The starting design was an antibody Fv modelled against a YlxR family protein from Arthrobacter.

Target: MALEWIGLMSLRHQPVRTCIGCRGRDDQANLVRWSAVNHGGVSVAEVDLRRRLMGRGAWLHPRPSCVELALKRKAFNRAFRGAVDTRGVEHWLHTLQEVSTSEPPA

Starting design: VH: DVQLQESGPSLVKPSQTLSLTCSVTGDSITRLFWSWIRKFPGNRLEYMGYVLYDGKTRYNPSLKSRISITRDTSKNQYYLDLNSVTTEDTATYYCANFFAFYWGQGTLVTVSA VL: DIVLTQSPATLSVTPGNSVSLSCRASQSSISYVHWYQQKSHESPRLLIKYTSFRESGIPSRFSGSGSGTDFTLSINSVETEDFGMYFCQQSYKGKYTFGGGTKLEIK

Here is the predicted structure of the unmutated complex.
């Protein structure tokens, strides 16, 4: 009944993913993909802009509130089924927070 | 792969505005943040500023009165305008994404009468 | 602002020997540095991110370490293709600063 009508509303053809921070669903164009990369036995969360990295991906809104939730809830550990270094995610959060507080909108 | 390419004039006169374009292929500039860096003669590197995924900007305080970074998401390009240049602004200018560690090839801009 | 001081400014080395390049931060609030190599007429190339994570494709003779205010890039058994400029970079609170660089040259 509504399947073709729903298809027409989605003409921009973006897969929908769940944000590991807020748990909300969104077009993947509005999310950033993270992958776990092994560095000498350490699993590290790294941004994967082209989806070139193999394995499990984690999707996250770039906004501070979602990044904070993901870190607080250890969502990367859950998504990657193990301990993961999140220094890159923390770098992103700190950059976002500094722009939000120190740079007035133009 | 993601590629960044700078374009613009190689010679600018003092007191004019230096204007550069960064063309990005392989990813959208509506994700992460995208920056301008310059390298002076003598190998000193200086970040100049960046534009975030949502269009907000942050500038190096030493340049704040002279710098503007803008973007055109439909062209997947972002821009540097540096006003009131002097010979001390002679440098190689790079566009870069420090979060994903991408760098353009760089473009030398000379400020000379 | 945070200042990164790299030493020595120039380091002359015979290929086959090992070297260490120093990056010292003016404040201990930074958590990590990144290391770049830049050869003549090239863009900077990432070697080590977040102090100790070697980038894919970088030879294992490169390693990074440090904490607090003192960070080190080590090159074990320097090769002739390793000469050039080396820069450290920090990003505390979204403010990006670079060290003054170390020039690695063949003795």
């Amino acid at each position: 009944m509504a399947l073709e009508w729903i298809g027409l509303m989605s003409l921009r053809h973006q897969p929908v993913r769940t944000c590991i921070g807020c748990r909300g669903r969104d077009d993947q164009a509005n999310l950033v993909r993270w992958s776990a990369v092994n560095h000498g036995g350490v699993s590290v969360a790294e941004v994967d802009l082209r989806r070139r990295l193999m394995g499990r991906g984690a999707w996250l809104h770039p906004r501070p509130s979602c990044v904070e939730l993901a870190l607080k809830r250890k969502a990367f550990n859950r998504a990657f089924r193990g301990a993961v270094d999140t220094r890159g995610v923390e770098h992103w959060l700190h950059t976002l927070q500094e722009v939000s507080t120190s740079e007035p909108p133009a | 792969d993601v590629q960044l390419q700078e374009s613009g004039p190689s010679l600018v006169k003092p007191s004019q505005t230096l204007s550069l374009t960064c063309s990005v292929t392989g990813d959208s500039i509506t994700r992460l943040f995208w920056s301008w860096i310059r390298k002076f003669p003598g190998n000193r590197l200086e970040y100049m500023g960046y534009v975030l995924y949502d269009g907000k900007t942050r500038y190096n305080p030493s340049l704040k009165s002279r710098i503007s970074i803008t973007r055109d998401t439909s062209k997947n390009q972002y821009y540097l305008d540096l006003n009131s240049v002097t010979t001390e602004d002679t440098a190689t200018y790079y566009c870069a994404n420090f979060f994903a560690f991408y760098w353009g090839q760089g473009t030398l801009v000379t400020v000379s009468a | 602002d945070i200042v990164l001081t790299q030493s020595p400014a120039t380091l002359s080395v015979t290929p086959g020997n090992s070297v260490s390049l120093s990056c010292r931060a003016s404040q201990s609030s930074i958590s990590y540095v990144h290391w770049y190599q830049q050869k003549s007429h090239e863009s900077p190339r990432l070697l080590i991110k977040y102090t100790s994570f070697r980038e894919s494709g970088i030879p294992s003779r490169f390693s990074g370490s440090g904490s607090g205010t003192d960070f080190t890039l080590s090159i074990n058994s320097v090769e002739t293709e390793d000469f050039g400029m080396y820069f450290c970079q920090q990003s505390y609170k979204g403010k990006y600063t670079f060290g003054g660089g170390t020039k690695l040259e063949i003795k």

The Fv sat across the target helix bearing Arg87, His91, Trp92 and Thr95. VH covered hydrophobic side chains on that helix and the adjoining strands, while VL reached His91, Arg87 and the strand residues His39 and Val44. Salt bridges lined the rim. Numbering is sequential along each chain, and residues without a VH or VL label are the target's. All structures and outcomes were computed, with each comparison settled by a predicted score rather than an experiment.

The first variant combined VH L52K and Y53F with VL K93H. In CDR-H2, VH Leu52 had rested on Leu96 and Val99, and VH Tyr53 on Pro62 and Leu96; VL Lys93 had touched Glu98. The calculation disfavored the variant. The lysine and histidine only grazed the target, and the phenylalanine kept just Leu96. Putting charge on a hydrophobic patch may have contributed.

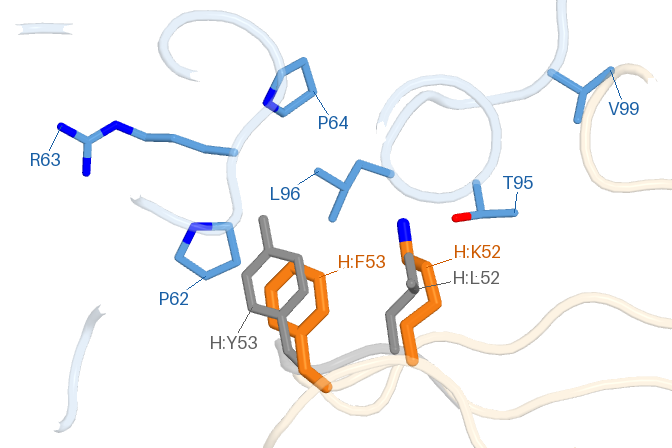
VH Y53F and L52K near Pro62, Leu96 and Val99, with old side chains gray, new ones orange and target residues blue. In every panel, a dashed line is a polar contact in that particular model; a bond that most other predictions lack is treated as absent in the text.

VL F53Y was paired with VL G94L. The CDR-L2 phenylalanine had lain against His39, Val44 and Arg87, and the glycine had brushed Thr95. The result was inferior by the score. The tyrosine hydrogen-bonded to Asp85 and Arg87, and the leucine met His94, Thr95 and Glu98, but VL Ser91 lost its bond to His91. Added bulk may have disturbed CDR-L3.

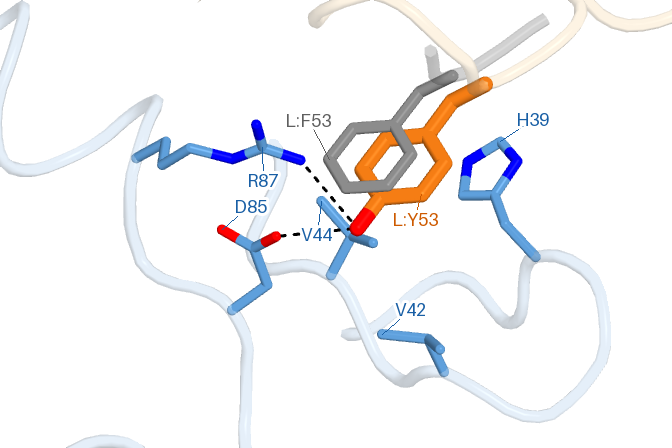
VL F53Y beside His39, Val44, Asp85 and Arg87.

Next came VH L32R, VH F99V and VL Y32F. VH Leu32 had covered Val32, Val47, Leu49 and Trp92; VH Phe99, in CDR-H3, had spanned Trp34, Val47, Gly88, His91 and Trp92; VL Tyr32 had skimmed Arg87 and His91. This variant was strongly disfavored. The arginine lost Val47 and Trp92, the valine reached only Trp92, and the phenylalanine leaned on Arg87. Poorer coverage of the hydrophobic center was the likely cost.

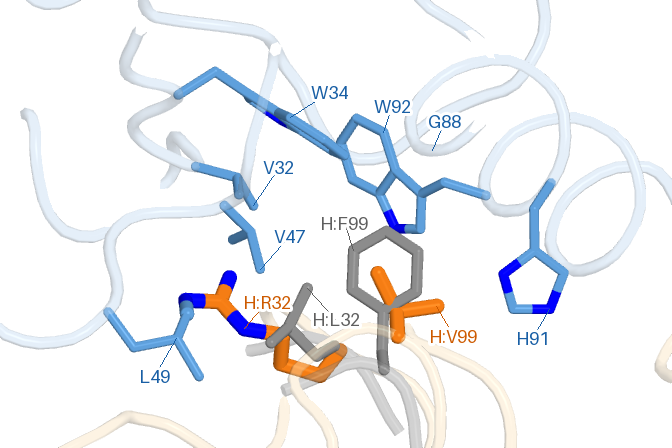
VH F99V and L32R among Val32, Trp34, Val47 and Trp92.

VH Y102W, at a residue lying on Leu49, was tried with VL F53Y, at the ring facing His39, Val44 and Arg87. The pair was superior by the score and was carried into the parent sequence. The tryptophan stayed on Leu49, and the tyrosine again bonded to Asp85 and Arg87. A broader ring and a well-placed hydroxyl may both have helped, although VH Phe99 lost Trp34 and Val47.

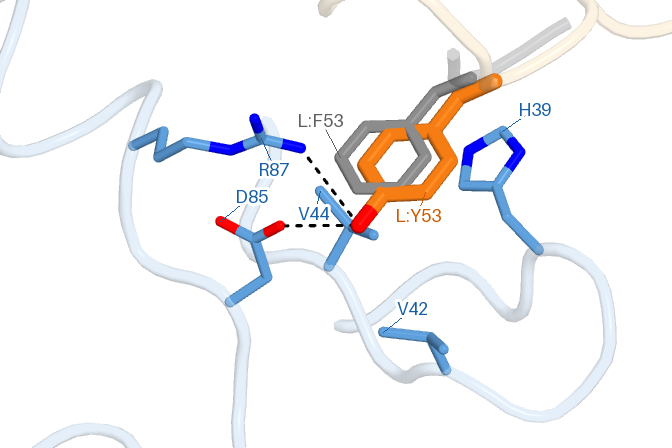
VL F53Y with His39, Val44, Asp85 and Arg87.

Three tyrosines were then replaced through VH Y53M, VL Y53S and VL Y96T. VH Tyr53 had touched Pro62 and Leu96, VL Tyr53 had bonded to Asp85 and Arg87, and VL Tyr96 to His91. The calculation heavily disfavored the combination. No reliable binding mode emerged, so contacts could not show which loss mattered.

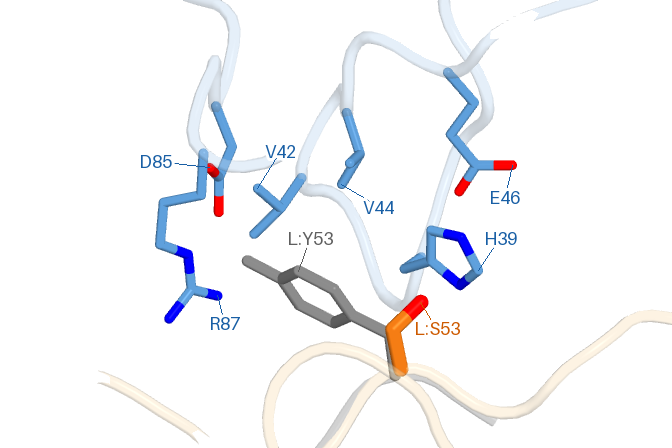
VL Y53S near His39, Val44, Asp85 and Arg87, with the variant overlaid on the earlier pose.

Another variant carried VH F98L, VL Y53N and VL Y96G. VH Phe98 had made no consistent target contact, whereas the tyrosines had engaged the Asp85 region and His91. It was far inferior to the parent sequence. Its placement was uncertain, perhaps because two interface rings had given way to small side chains.

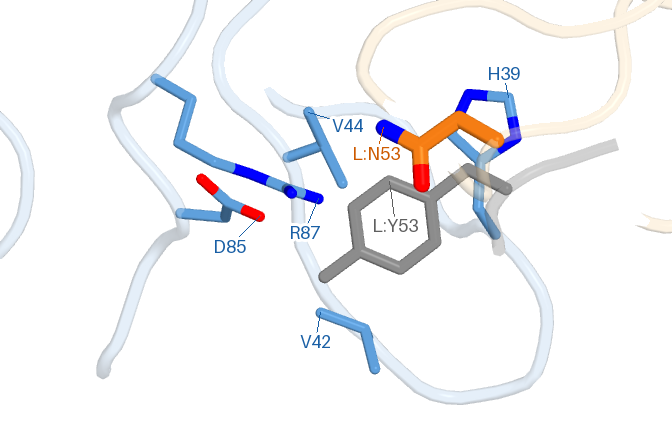
VL Y53N near His39, Val44, Asp85 and Arg87.

VH F99L and VL Y32F altered a ring resting on His91 and Trp92 and another on Arg87. The score was essentially unchanged, and the parent sequence was kept. The leucine reached Trp34, Val47 and Trp92, while the phenylalanine retained Arg87. An aliphatic side chain could apparently serve at VH 99.

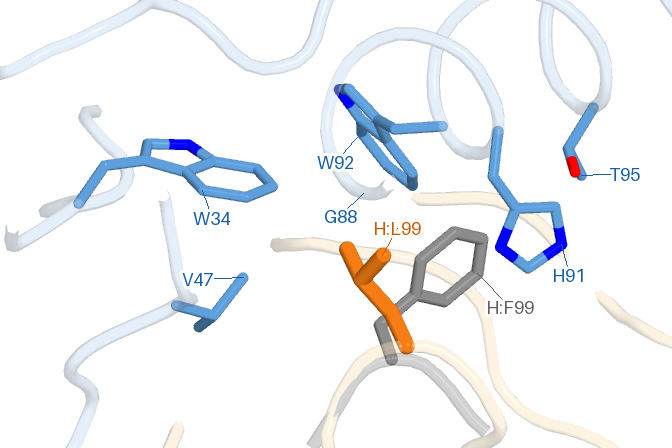
VH F99L among Trp34, Val47, His91 and Trp92.

VH R31N was combined with VL Y53E and Y96N. VH Arg31 had sat near the similarly charged Arg51, and the tyrosines had bonded to Asp85, Arg87 and His91. The variant was strongly disfavored and could not be placed with confidence. Glutamate near Asp85 may have been unwelcome, and any relief of repulsion at Arg51 was evidently insufficient.

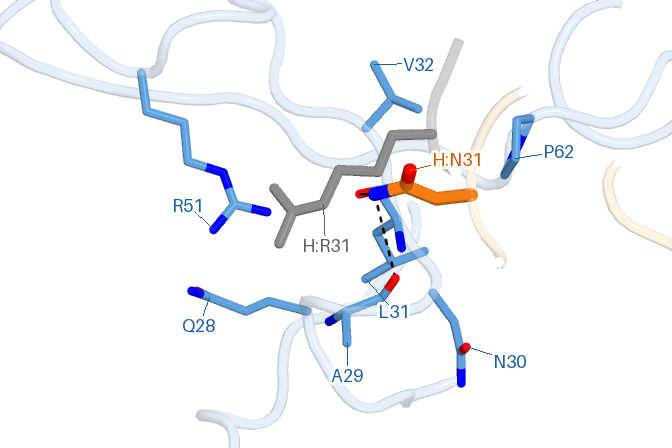
VH R31N near Ala29, Val32 and Arg51.

In the next variant, VH L32G, Y53F and F99E replaced residues touching, respectively, Leu49 and Trp92, Pro62 and Leu96, and His91 and Trp92. It proved inferior by the score. The phenylalanine preserved both contacts, but the glycine scarcely reached Leu49. The glutamate hydrogen-bonded to Trp92, which probably did not repay the lost hydrophobic cover.

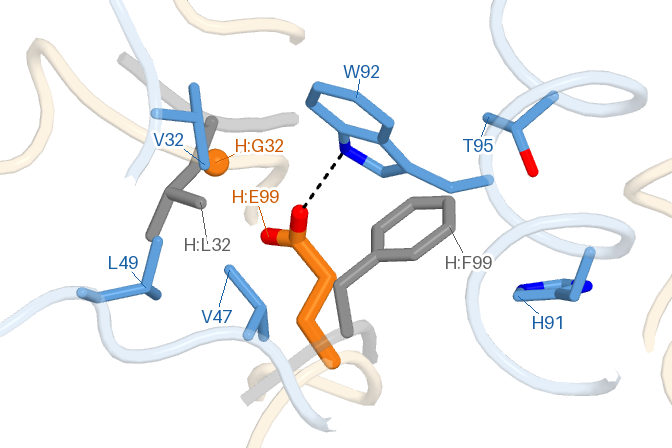
VH F99E and L32G near Val47, Leu49, His91 and Trp92.

VH K56G accompanied VL Y53T and R54N. VH Lys56 had touched Val99, VL Tyr53 had covered His39 and Val44, and VL Arg54 had brushed His39. The calculation disfavored this set by a wide margin. None of the new residues held a consistent contact, suggesting that CDR-L2 had lost its footing on the strands.

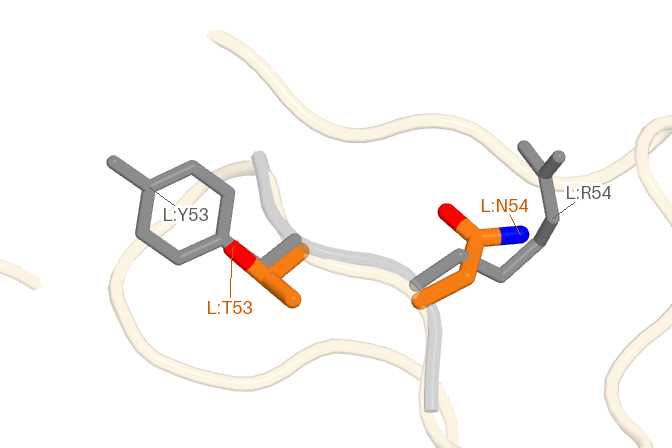
VL Y53T and R54N, with the old binder overlaid on the new pose and no target residue near enough to draw.

VH L52F, VL Y32S and VL S91L changed the residues on Val99, Arg87 and His91, respectively. The outcome was far inferior. The phenylalanine kept Val99, but the Fv shifted, the serine left Arg87, and the leucine met His94 and Thr95 instead of His91. A bulky nonpolar group may have fitted poorly beside the histidine.

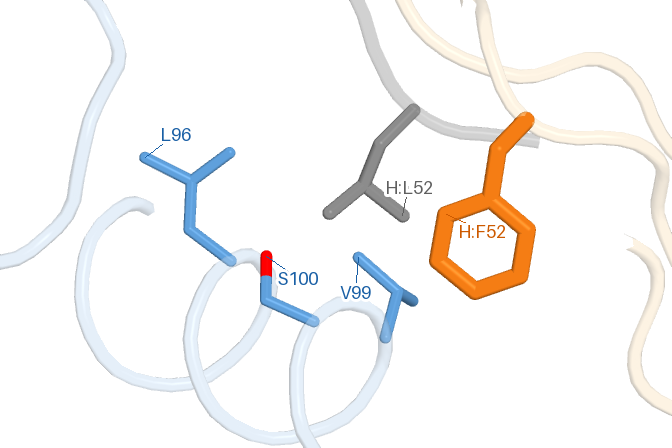
VH L52F beside Leu96 and Val99.

VH D27E and F33L were tested with VL Y32P. VH Asp27 had touched Leu49, VH Phe33 had lain along Trp92, Thr95 and Leu96, and VL Tyr32 on Arg87. The calculation disfavored them. The proline kept Arg87, but the glutamate and leucine made only glancing contacts, and VL Tyr96 lost its bond to His91. Looser packing along the helix was a plausible cause.

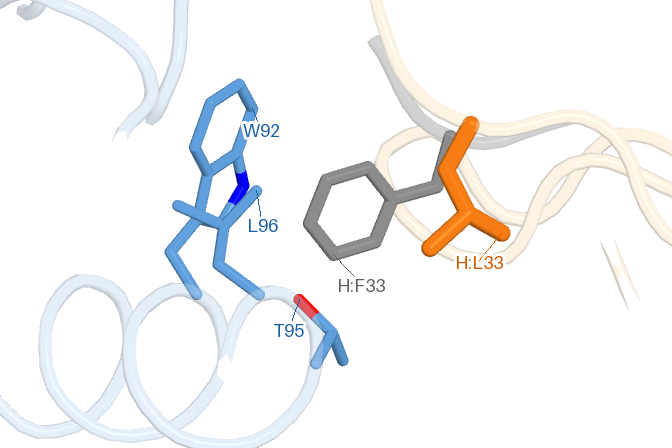
VH F33L beside Trp92, Thr95 and Leu96.

VL Y32H and K49Y replaced the ring on Arg87 and a framework lysine paired with Glu46. By the score, the variant was much inferior. No dependable pose was found. Tyrosine could not supply the salt bridge, though the histidine may also have contributed.

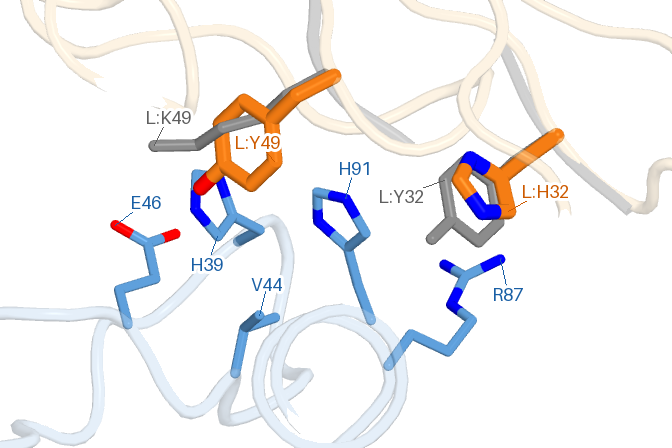
VL Y32H and K49Y near Glu46, Arg87 and His91, with the variant overlaid on the earlier pose.

VH F33P was joined by VL Y53I and Y96D. The phenylalanine had touched Trp92, Thr95 and Leu96, VL Tyr53 had bonded to Asp85 and Arg87, and VL Tyr96 to His91. The calculation favored this variant, which became the parent sequence. The proline held Trp92 and Thr95, the isoleucine kept His39 and Val44, and the aspartate only grazed His91. VH Arg31 gained contact with Val32 and a bond to the Ala29 backbone. Proline may have reshaped CDR-H1 usefully, but with the tyrosine bonds gone, the contacts did not fully explain the gain.

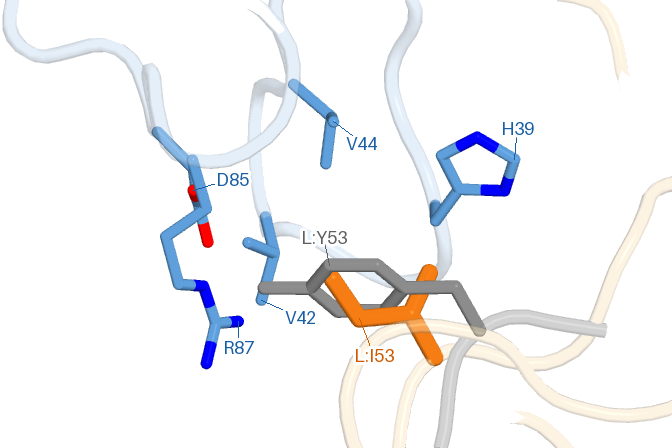
VL Y53I beside His39, Val44, Asp85 and Arg87.

VH L32G and A100L were then combined. VH Leu32 had covered Val32, Val47, Leu49 and Trp92, and VH Ala100 had just reached Val47 and Leu49. The pair was strongly disfavored. The Fv moved, neither new residue held the target, and VH Pro33 lost Trp92. Extra bulk in CDR-H3 apparently could not make up for the leucine removed from CDR-H1.

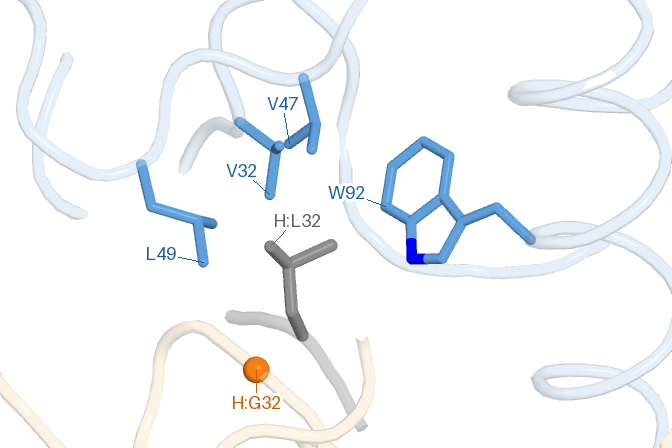
VH L32G near Val32, Val47, Leu49 and Trp92.

VH F99I came with VL I53Y and S91N. VH Phe99 had touched His91, Trp92 and Thr95, VL Ile53 had covered His39 and Val44, and VL Ser91 had rested on His91. The variant was superior by the score and was adopted. The isoleucine met Trp34, His91 and Trp92, the tyrosine restored the bonds to Asp85 and Arg87, and the asparagine bonded to His91. Central packing flanked by polar bonds probably helped, though no replacement was isolated.

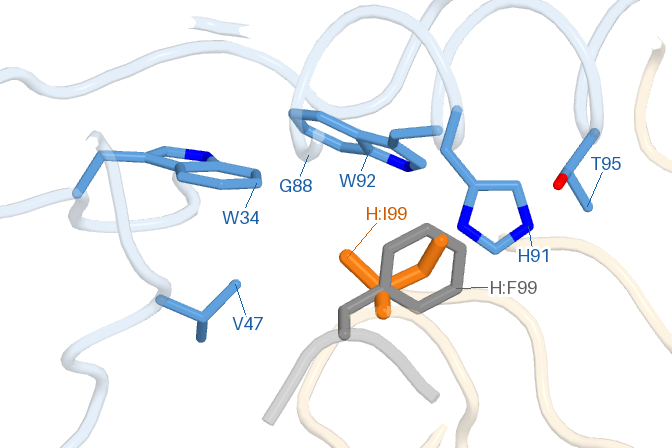
VH F99I among Trp34, His91 and Trp92.

This was the best design overall, far superior to the start by the score and with a confidently predicted interface. It carried VH F33P, F99I and Y102W, and VL F53Y, S91N and Y96D.

Final design: VH: DVQLQESGPSLVKPSQTLSLTCSVTGDSITRLPWSWIRKFPGNRLEYMGYVLYDGKTRYNPSLKSRISITRDTSKNQYYLDLNSVTTEDTATYYCANFIAFWWGQGTLVTVSA VL: DIVLTQSPATLSVTPGNSVSLSCRASQSSISYVHWYQQKSHESPRLLIKYTSYRESGIPSRFSGSGSGTDFTLSINSVETEDFGMYFCQQNYKGKDTFGGGTKLEIK

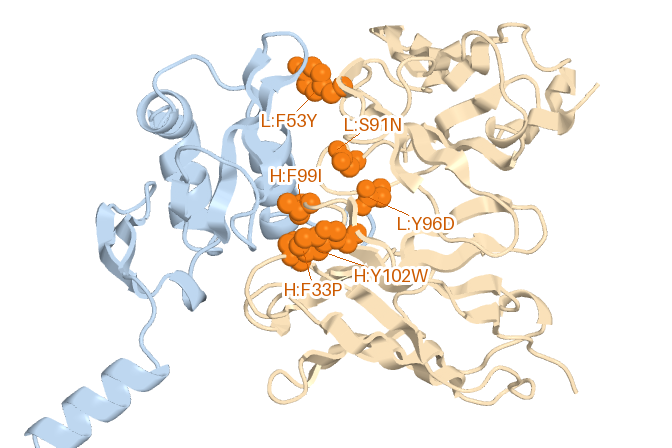
The final complex, with the target pale blue, the binder pale orange and side chains that differ from the start as orange spheres.

The predictions favored hydrophobic cover around Trp92 and the neighboring strands: leucine at VH 32, isoleucine, leucine or phenylalanine at VH 99, and proline or phenylalanine at VH 33. The best design also kept VH Leu52 and Tyr53 on Leu96 and set VH Trp102 on Leu49. At VL 53, favored designs had a sizable side chain over His39 and Val44, with tyrosine adding bonds to Asp85 and Arg87. They retained an aromatic ring at VL 32 against Arg87, a small polar residue at VL 91 for His91, and VL Lys49 opposite Glu46.

Because replacements always came in groups, the cautions are inferences. The predictions argued against glycine or arginine at VH 32, valine or glutamate at VH 99, leucine at VL 91, and small polar or acidic side chains at VL 53.